# Reading an antibody interface, one swap at a time

The target is an HPr-rel-A system PqqD family peptide chaperone from Rhodoferax. The binder is an antibody Fv with a heavy chain (HC) and a light chain (LC), each numbered sequentially from its first residue.

Target: MNSSAYKINPATSLHWASWDDEYVVFDEGSGQTHQMDSVRAFILNILGEKSYSFDNLATELASTSSLAHGDQLNTLIEKILNELCTHGLVEAFNE

Starting design, HC then LC: VH: QVQLVETGGGLVQPGGSLRLSCEASEISISKVNMTWVRQAPGKGLEWVSLIFSLGFSGLSDSLKGRFTVSRDNSKNTMNLEMNSLRAGDTAVYYCARLLSLASGGMDVWGQGTTVTVSS VL: AIQLTQSPSSLSASVGDRVTITCQATHDVEDFFNWYQQKPGKAPKLLIYDATKLHTGVPSRFSGSGFGTTFTFTISSLQPEDIATYFCHQGRVMSSIFGPGTKVEIK

Structures and outcomes alike are computational: a model's judgement of the predicted interface, not an assay, decides each one.

## The site

The starting design sits on a greasy patch with a polar rim. Target helix residues A41, F42, N45 and I46 form the middle, with W16 and Y23 on nearby strands. Around them lie the acidic E49 and E60, the basic K50, and the polar S63, T64 and S65. HC F52, L54 and F56 (CDR-H2) and L101 (CDR-H3) cover the patch. LC D31 and F32 (CDR-L1) meet K50, while LC R92, V93 and M94 (CDR-L3) lie along E60.

Each design below changes the parent sequence, meaning the best design so far. A design predicted to be better becomes the new parent.

## HC F to L at position 52, HC G to A at position 55

Problem: In CDR-H2, HC F52 packs against target A41, F42 and N45, and G55 only grazes Y23. Suppose someone swapped in L at 52 and A at 55. Would that be an upgrade for binding?

Solution: No, a large predicted downgrade; the parent stays. The model finds no reliable placement for either new residue. Leucine is still hydrophobic, so lost greasiness is not an obvious cause, and the pair cannot be separated.

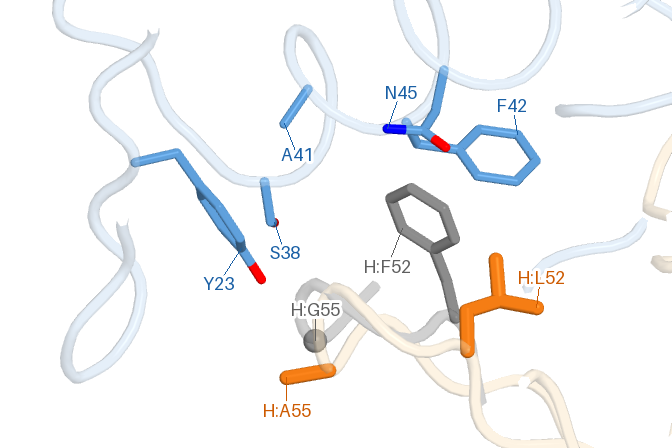
F to L at HC 52 and G to A at HC 55, near target Y23, S38, A41, F42 and N45; old side chains are gray, new ones orange and target residues blue. Dashes in these pictures mark polar contacts in a single prediction; the text goes by what most predictions agree on, which may be fewer bonds.

## LC V to I at position 29, LC F to W at position 32

Problem: In CDR-L1, LC V29 has no steady target contact, while F32 packs on target K50 and Y52. What would you expect if I at 29 and W at 32 were modelled against the target?

Solution: Expect weaker binding, by a plain margin; the parent is kept. Neither residue gets a trustworthy position. Both swaps preserve hydrophobic character, and the contacts don't explain the drop.

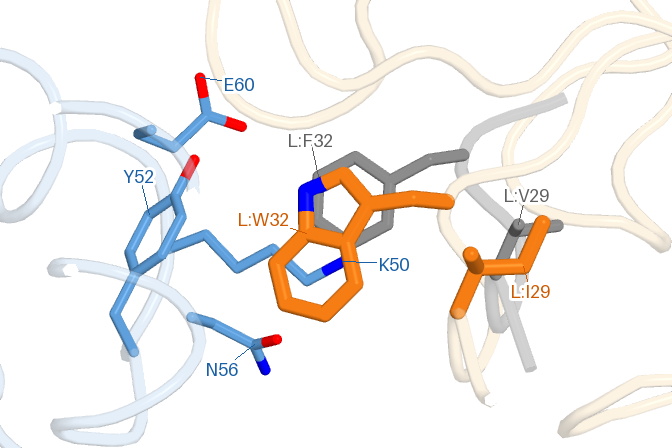
F to W at LC 32 and V to I at LC 29, with target K50, Y52, N56 and E60.

## HC L to I at position 54, LC E to K at position 30, LC M to L at position 94

Problem: HC L54 packs on target W16 and Y23, and its backbone hydrogen-bonds to Y23. LC E30 hydrogen-bonds to N56. LC M94 packs on F42 and E60, with backbone hydrogen bonds to E60 and S63. Could I trouble you to assess whether the three swaps make a better or a worse binder?

Solution: A much worse binder, as predicted, so the parent holds. No dependable contacts emerge. One possible cost is charge: lysine at LC 30 reverses the glutamate's sign beside D31, which pairs with target K50.

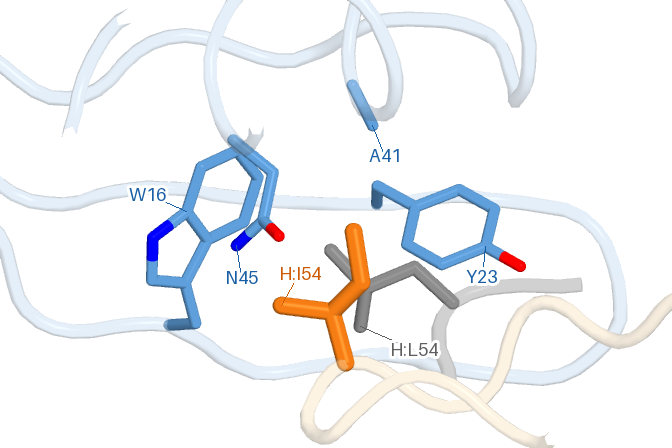
L to I at HC 54, with target W16, Y23, A41 and N45.

## HC S to H at position 57, HC L to Y at position 101

Problem: HC S57 hydrogen-bonds to target T64 through its backbone. In CDR-H3, HC L101 packs on F42, N45, I46 and E49, and its backbone hydrogen-bonds to E49. Predict the consequence of H at 57 and Y at 101 for target engagement.

Solution: Probably far weaker engagement, so neither swap is carried forward. The modelled pose is too uncertain to read. Both newcomers are bulkier, which may disturb close packing, but the design doesn't show which one matters.

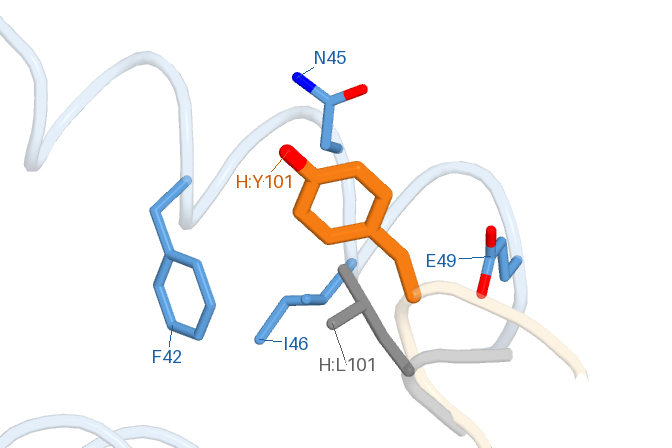
L to Y at HC 101, with target F42, N45, I46 and E49.

## HC F to N at position 52, LC M to D at position 94

Problem: HC F52 still packs on target A41, F42 and N45, and LC M94 on F42 and E60. Can the variant with N at 52 and D at 94 out-bind the parent sequence?

Solution: No, it is predicted to fall far short, and the parent remains. Neither new side chain is placed with confidence. Aspartate brings negative charge close to target E60, a plausible source of repulsion.

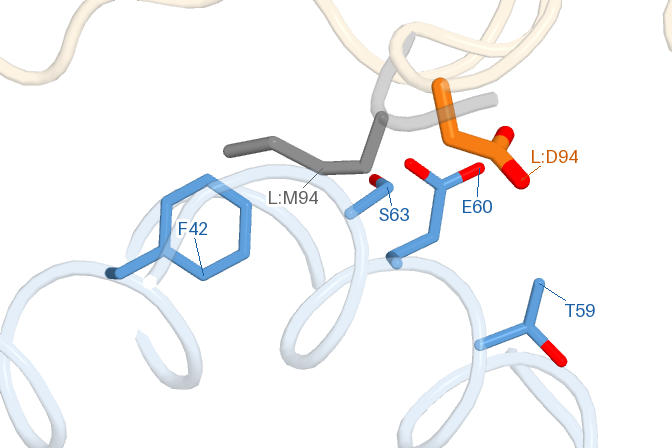
M to D at LC 94, with target F42, T59, E60 and S63.

## HC F to M at position 52, LC V to P at position 93

Problem: HC F52 has the same three packing partners. LC V93 packs on target F42, and its backbone hydrogen-bonds to E60. Does pairing M at 52 with P at 93 weaken binding?

Solution: No, it is predicted to strengthen it, and this design becomes the parent. HC M52 now packs on F42 alone, and LC P93 makes only light contact with Y52 and E60. Nearby, HC L54 trades Y23 for N45, while HC F56 gains Y23 and A41 but loses V39 and L61. Methionine keeps a hydrophobic side chain on F42, yet the contact changes don't clearly explain the gain or say which swap earns it.

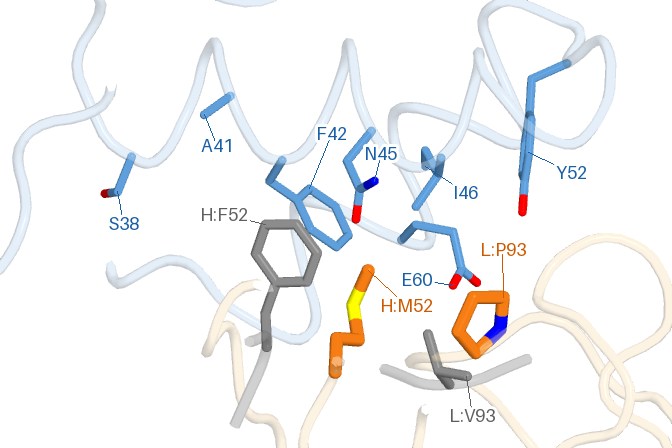
F to M at HC 52 and V to P at LC 93, with target S38, A41, F42, N45, I46, Y52 and E60.

## LC V to I at position 29, LC F to W at position 32, LC F to L at position 33

Problem: LC F32 packs on target K50 and Y52; V29 and F33 have no steady target contact. Suppose someone swapped in I, W and L. Would that be an upgrade for binding?

Solution: Yes, a predicted upgrade, and all three swaps join the parent. W32 packs on the same K50 and Y52, which suits a large aromatic side chain. The I29 and W32 pair fell short earlier, but here both L33 and the parent differ, so the cause of the reversal stays open.

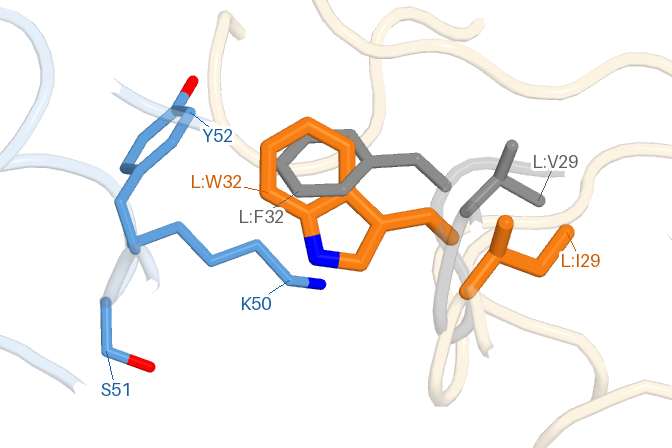
F to W at LC 32 and V to I at LC 29, with target K50, S51 and Y52.

## HC G to Y at position 55, HC L to A at position 59, LC R to W at position 92

Problem: HC G55 grazes target S66, and HC L59 lightly touches S63 and S65. LC R92 hydrogen-bonds to and packs on N56. What would you expect if Y, A and W were modelled in their places?

Solution: Expect much weaker binding; the parent is unchanged. The model gives no firm position for any of them. Tyrosine is far larger than glycine, so crowding at HC 55 is one possibility among three.

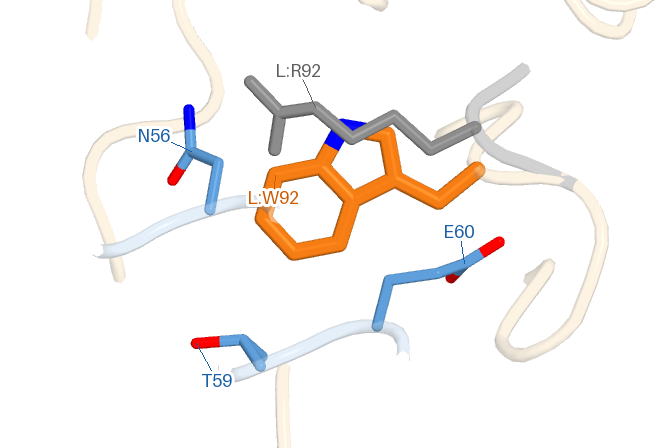
R to W at LC 92, with target N56, T59 and E60.

## HC F to N at position 56, HC S to T at position 57

Problem: HC F56 packs on target Y23, S38, A41, F42 and L67. Beside it, S57 hydrogen-bonds with S65 and S66, largely through its backbone. Could I trouble you to assess whether N at 56 and T at 57 give a better or a worse binder?

Solution: A far worse binder, by prediction, so both swaps are dropped. N56 keeps packing only on F42 and gains a hydrogen bond to the backbone of S38; T57 just brushes T64. Small, polar asparagine likely covers the greasy patch poorly, though the lost S57 bonds may also count.

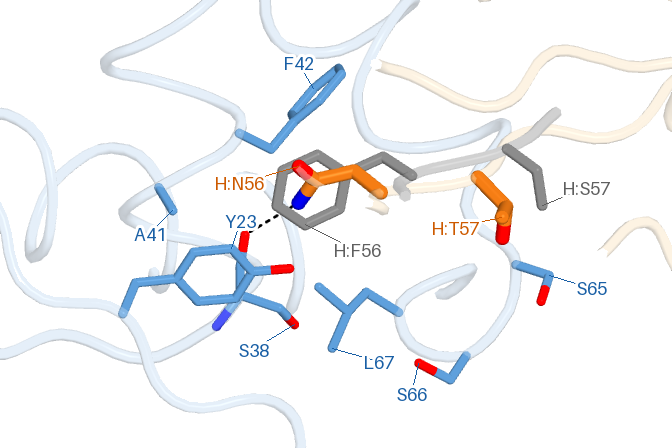
F to N at HC 56 and S to T at HC 57, with target Y23, S38, A41, F42, S65, S66 and L67.

## HC L to N at position 54, HC L to R at position 101

Problem: HC L54 now packs on target W16 and N45, and HC L101 on E49. Predict the consequence of N at 54 and R at 101 for target engagement.

Solution: Probably weaker engagement, plainly so; the parent stands. The pose shifts. N54 keeps both neighbors and adds a hydrogen bond to the backbone of A41, while R101 bonds to the backbone of G48 and still packs on E49. Extra polar contacts evidently don't guarantee a better prediction; asparagine's polarity may suit this greasy spot less.

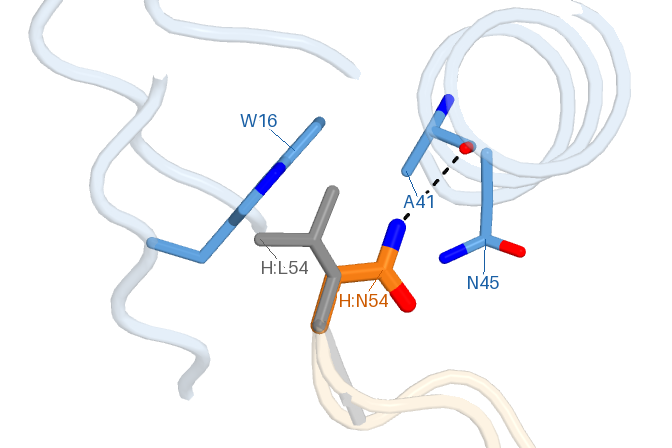
L to N at HC 54, with the old binder laid onto the new pose and target W16, A41 and N45 drawn.

## HC G to L at position 58, LC D to E at position 31

Problem: HC G58 lightly touches target S63, T64 and S65, and LC D31 forms a salt bridge with K50. Can the variant with L at 58 and E at 31 out-bind the parent sequence?

Solution: No, it falls far short in the prediction, and the parent is retained. Neither contact can be traced reliably. Glutamate keeps the negative charge, so charge loss is not the answer; leucine's added bulk at 58 may be.

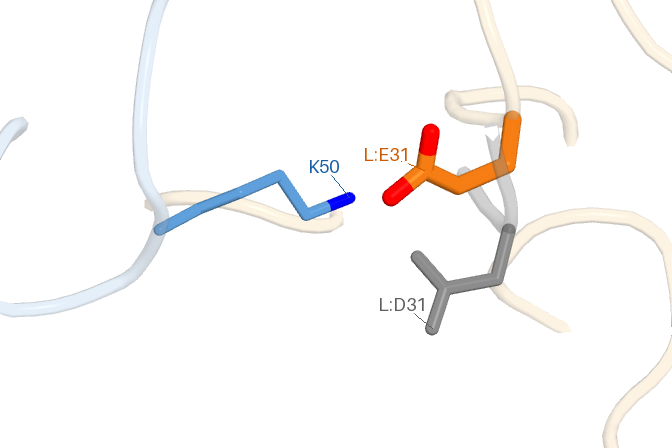
D to E at LC 31, with target K50.

## HC A to L at position 102, LC P to H at position 93

Problem: HC A102 packs on target E49 and K50, and LC P93 lightly touches Y52 and E60. Does putting L at 102 and H at 93 weaken binding?

Solution: Yes, by a large predicted margin, and P93 stays in the parent. No settled pose is available for comparison. Leucine is bulkier than alanine and may crowd the E49 and K50 contact, but histidine could equally be responsible.

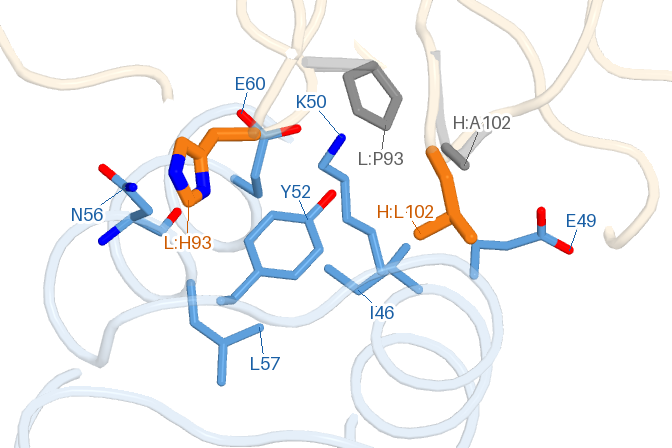
A to L at HC 102 and P to H at LC 93, laid onto the earlier design's pose, with target I46, E49, K50, Y52, N56, L57 and E60.

## HC L to F at position 54, HC L to T at position 59, LC W to Y at position 32

Problem: HC L54 packs on target W16 and N45, HC L59 brushes S63 and S65, and LC W32 packs on K50 and Y52. Suppose someone swapped in F, T and Y. Would that be an upgrade for binding?

Solution: No, a steep predicted downgrade; the parent keeps its place. F54 reaches Y23, A41, F42 and N45 but loses W16, and neighboring F56 gives up Y23 and A41. Y32 packs on K50 and hydrogen-bonds to Y52. The larger phenylalanine may be displacing F56 from its partners.

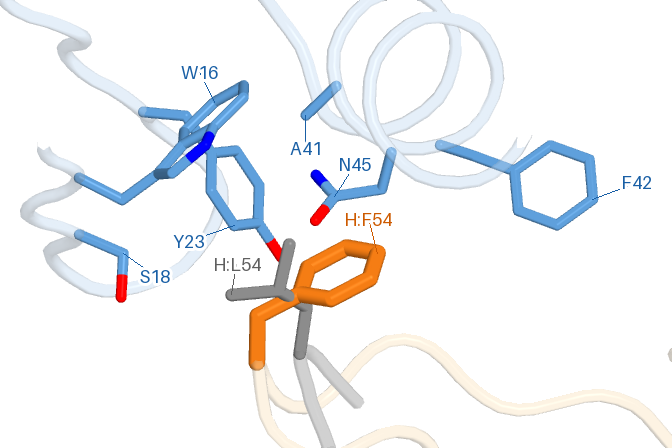
L to F at HC 54, with target W16, S18, Y23, A41, F42 and N45.

## HC L to A at position 54, LC M to L at position 94

Problem: HC L54 packs on target W16 and N45. LC M94 packs on F42, E60 and T64, with a backbone hydrogen bond to E60. What would you expect if A at 54 and L at 94 were modelled together?

Solution: Expect far weaker binding; the parent carries on. The new contacts can't be resolved. Alanine is much smaller than leucine and probably leaves W16 less covered, though M94 changes too.

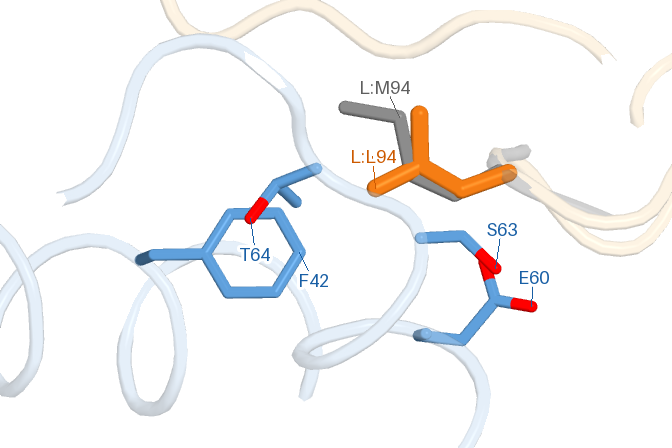
M to L at LC 94, laid onto the earlier design's pose, with target F42, E60, S63 and T64.

## HC F to I at position 56, HC G to W at position 58

Problem: HC F56 packs on target Y23, S38, A41, F42 and L67, and G58 lightly meets S63, T64 and S65. Could I trouble you to assess whether I at 56 and W at 58 make a better or a worse binder?

Solution: A far worse binder, the model predicts, so the parent is untouched. I56 keeps Y23, A41 and F42 but loses S38 and L67, while W58 packs on F42 and T64. Isoleucine is smaller than phenylalanine and not aromatic, which may leave the patch less filled.

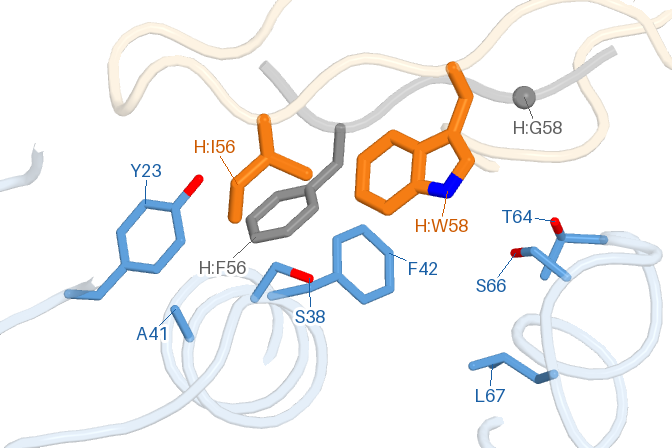
F to I at HC 56 and G to W at HC 58, with target Y23, S38, A41, F42, T64, S66 and L67.

## HC S to N at position 57, LC W to Q at position 32, LC R to K at position 92

Problem: HC S57 hydrogen-bonds with target S65 and S66, LC W32 packs on K50 and Y52, and LC R92 bonds to and packs on N56. Predict the consequence of N, Q and K for target engagement.

Solution: Probably much weaker engagement, leaving the parent as it was. N57 merely brushes T64, Q32 loses Y52, and K92 loses its hydrogen bond to N56. A new salt bridge from LC E30 to K50 doesn't offset this. Glutamine lacks tryptophan's aromatic surface, one likely loss among several.

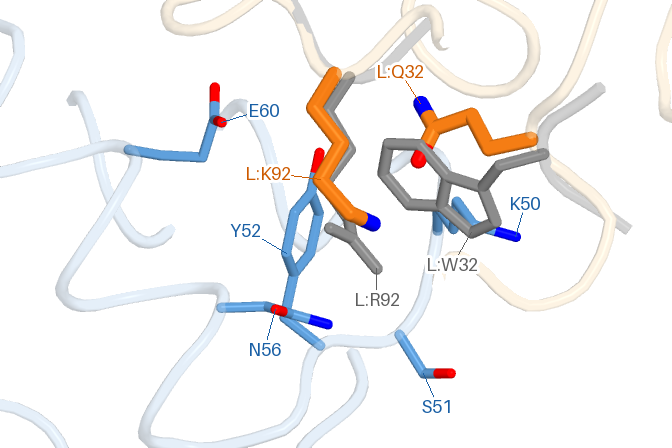
R to K at LC 92 and W to Q at LC 32, with target K50, S51, Y52, N56 and E60.

## HC N to H at position 33, LC S to G at position 95

Problem: In CDR-H1, HC N33 has no steady target contact. LC S95 hydrogen-bonds to target E60 through its backbone and side chain. Can the variant with H at 33 and G at 95 out-bind the parent sequence?

Solution: Yes, it can, by prediction, and it becomes the parent. H33 hydrogen-bonds to E49, while G95 loses its contact. LC R92 now packs on E60, and LC D31 gives up its salt bridge with K50. Histidine can hydrogen-bond and carry positive charge, which suits acidic E49, but the two swaps remain untested apart.

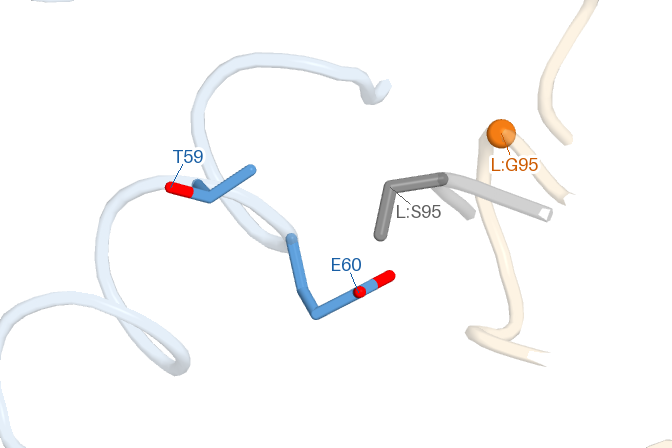
S to G at LC 95, with target T59 and E60.

## HC M to N at position 52, LC M to L at position 94

Problem: HC M52 packs on target F42 and I46; LC M94 packs on F42, with a backbone hydrogen bond to E60. Does bringing in N at 52 and L at 94 weaken binding?

Solution: Yes, it does, and heavily, in the prediction; the parent is not replaced. N52 hydrogen-bonds to N45 instead of packing on F42 and I46. L94 keeps its contacts and adds T64. Polar asparagine is probably a poor match for that greasy pair.

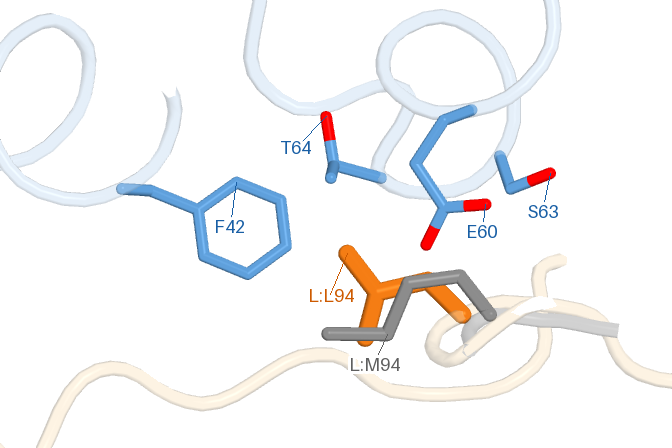
M to L at LC 94, with target F42, E60, S63 and T64.

## The overall best

The best design carries H33 and M52 in HC, and I29, W32, L33, P93 and G95 in LC. It is predicted to be far better than the start.

Final design, HC then LC: VH: QVQLVETGGGLVQPGGSLRLSCEASEISISKVHMTWVRQAPGKGLEWVSLIMSLGFSGLSDSLKGRFTVSRDNSKNTMNLEMNSLRAGDTAVYYCARLLSLASGGMDVWGQGTTVTVSS VL: AIQLTQSPSSLSASVGDRVTITCQATHDIEDWLNWYQQKPGKAPKLLIYDATKLHTGVPSRFSGSGFGTTFTFTISSLQPEDIATYFCHQGRPMGSIFGPGTKVEIK

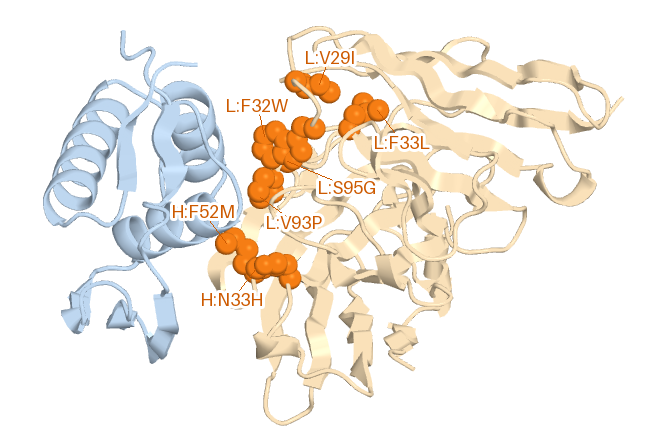
The whole final complex, with the target pale blue, the binder pale orange and the side chains that differ from the start as orange spheres.

## What this target wants from a binder

The predictions favor a hydrophobic HC CDR-H2 over F42. Position 52 favors methionine; leucine and asparagine fall short there. Keep leucine at 54, where isoleucine, asparagine, phenylalanine and alanine all do worse, and phenylalanine at 56, where asparagine and isoleucine do. Every one of those swaps had company, so the blame is shared.

Near E49, histidine at HC 33 looks promising, and leucine at HC 101 is safer than tyrosine or arginine. On the light chain, tryptophan at 32 suits K50 and Y52 in the later parent, arginine at 92 pairs with E60 in the final model, and methionine at 94 outlasts leucine and aspartate. Proline at 93 belongs to a winning pair.

Avoid adding bulk at HC 55 and 58, changing HC S57, or counting contacts as proof: several designs gain them and are still predicted to bind less well.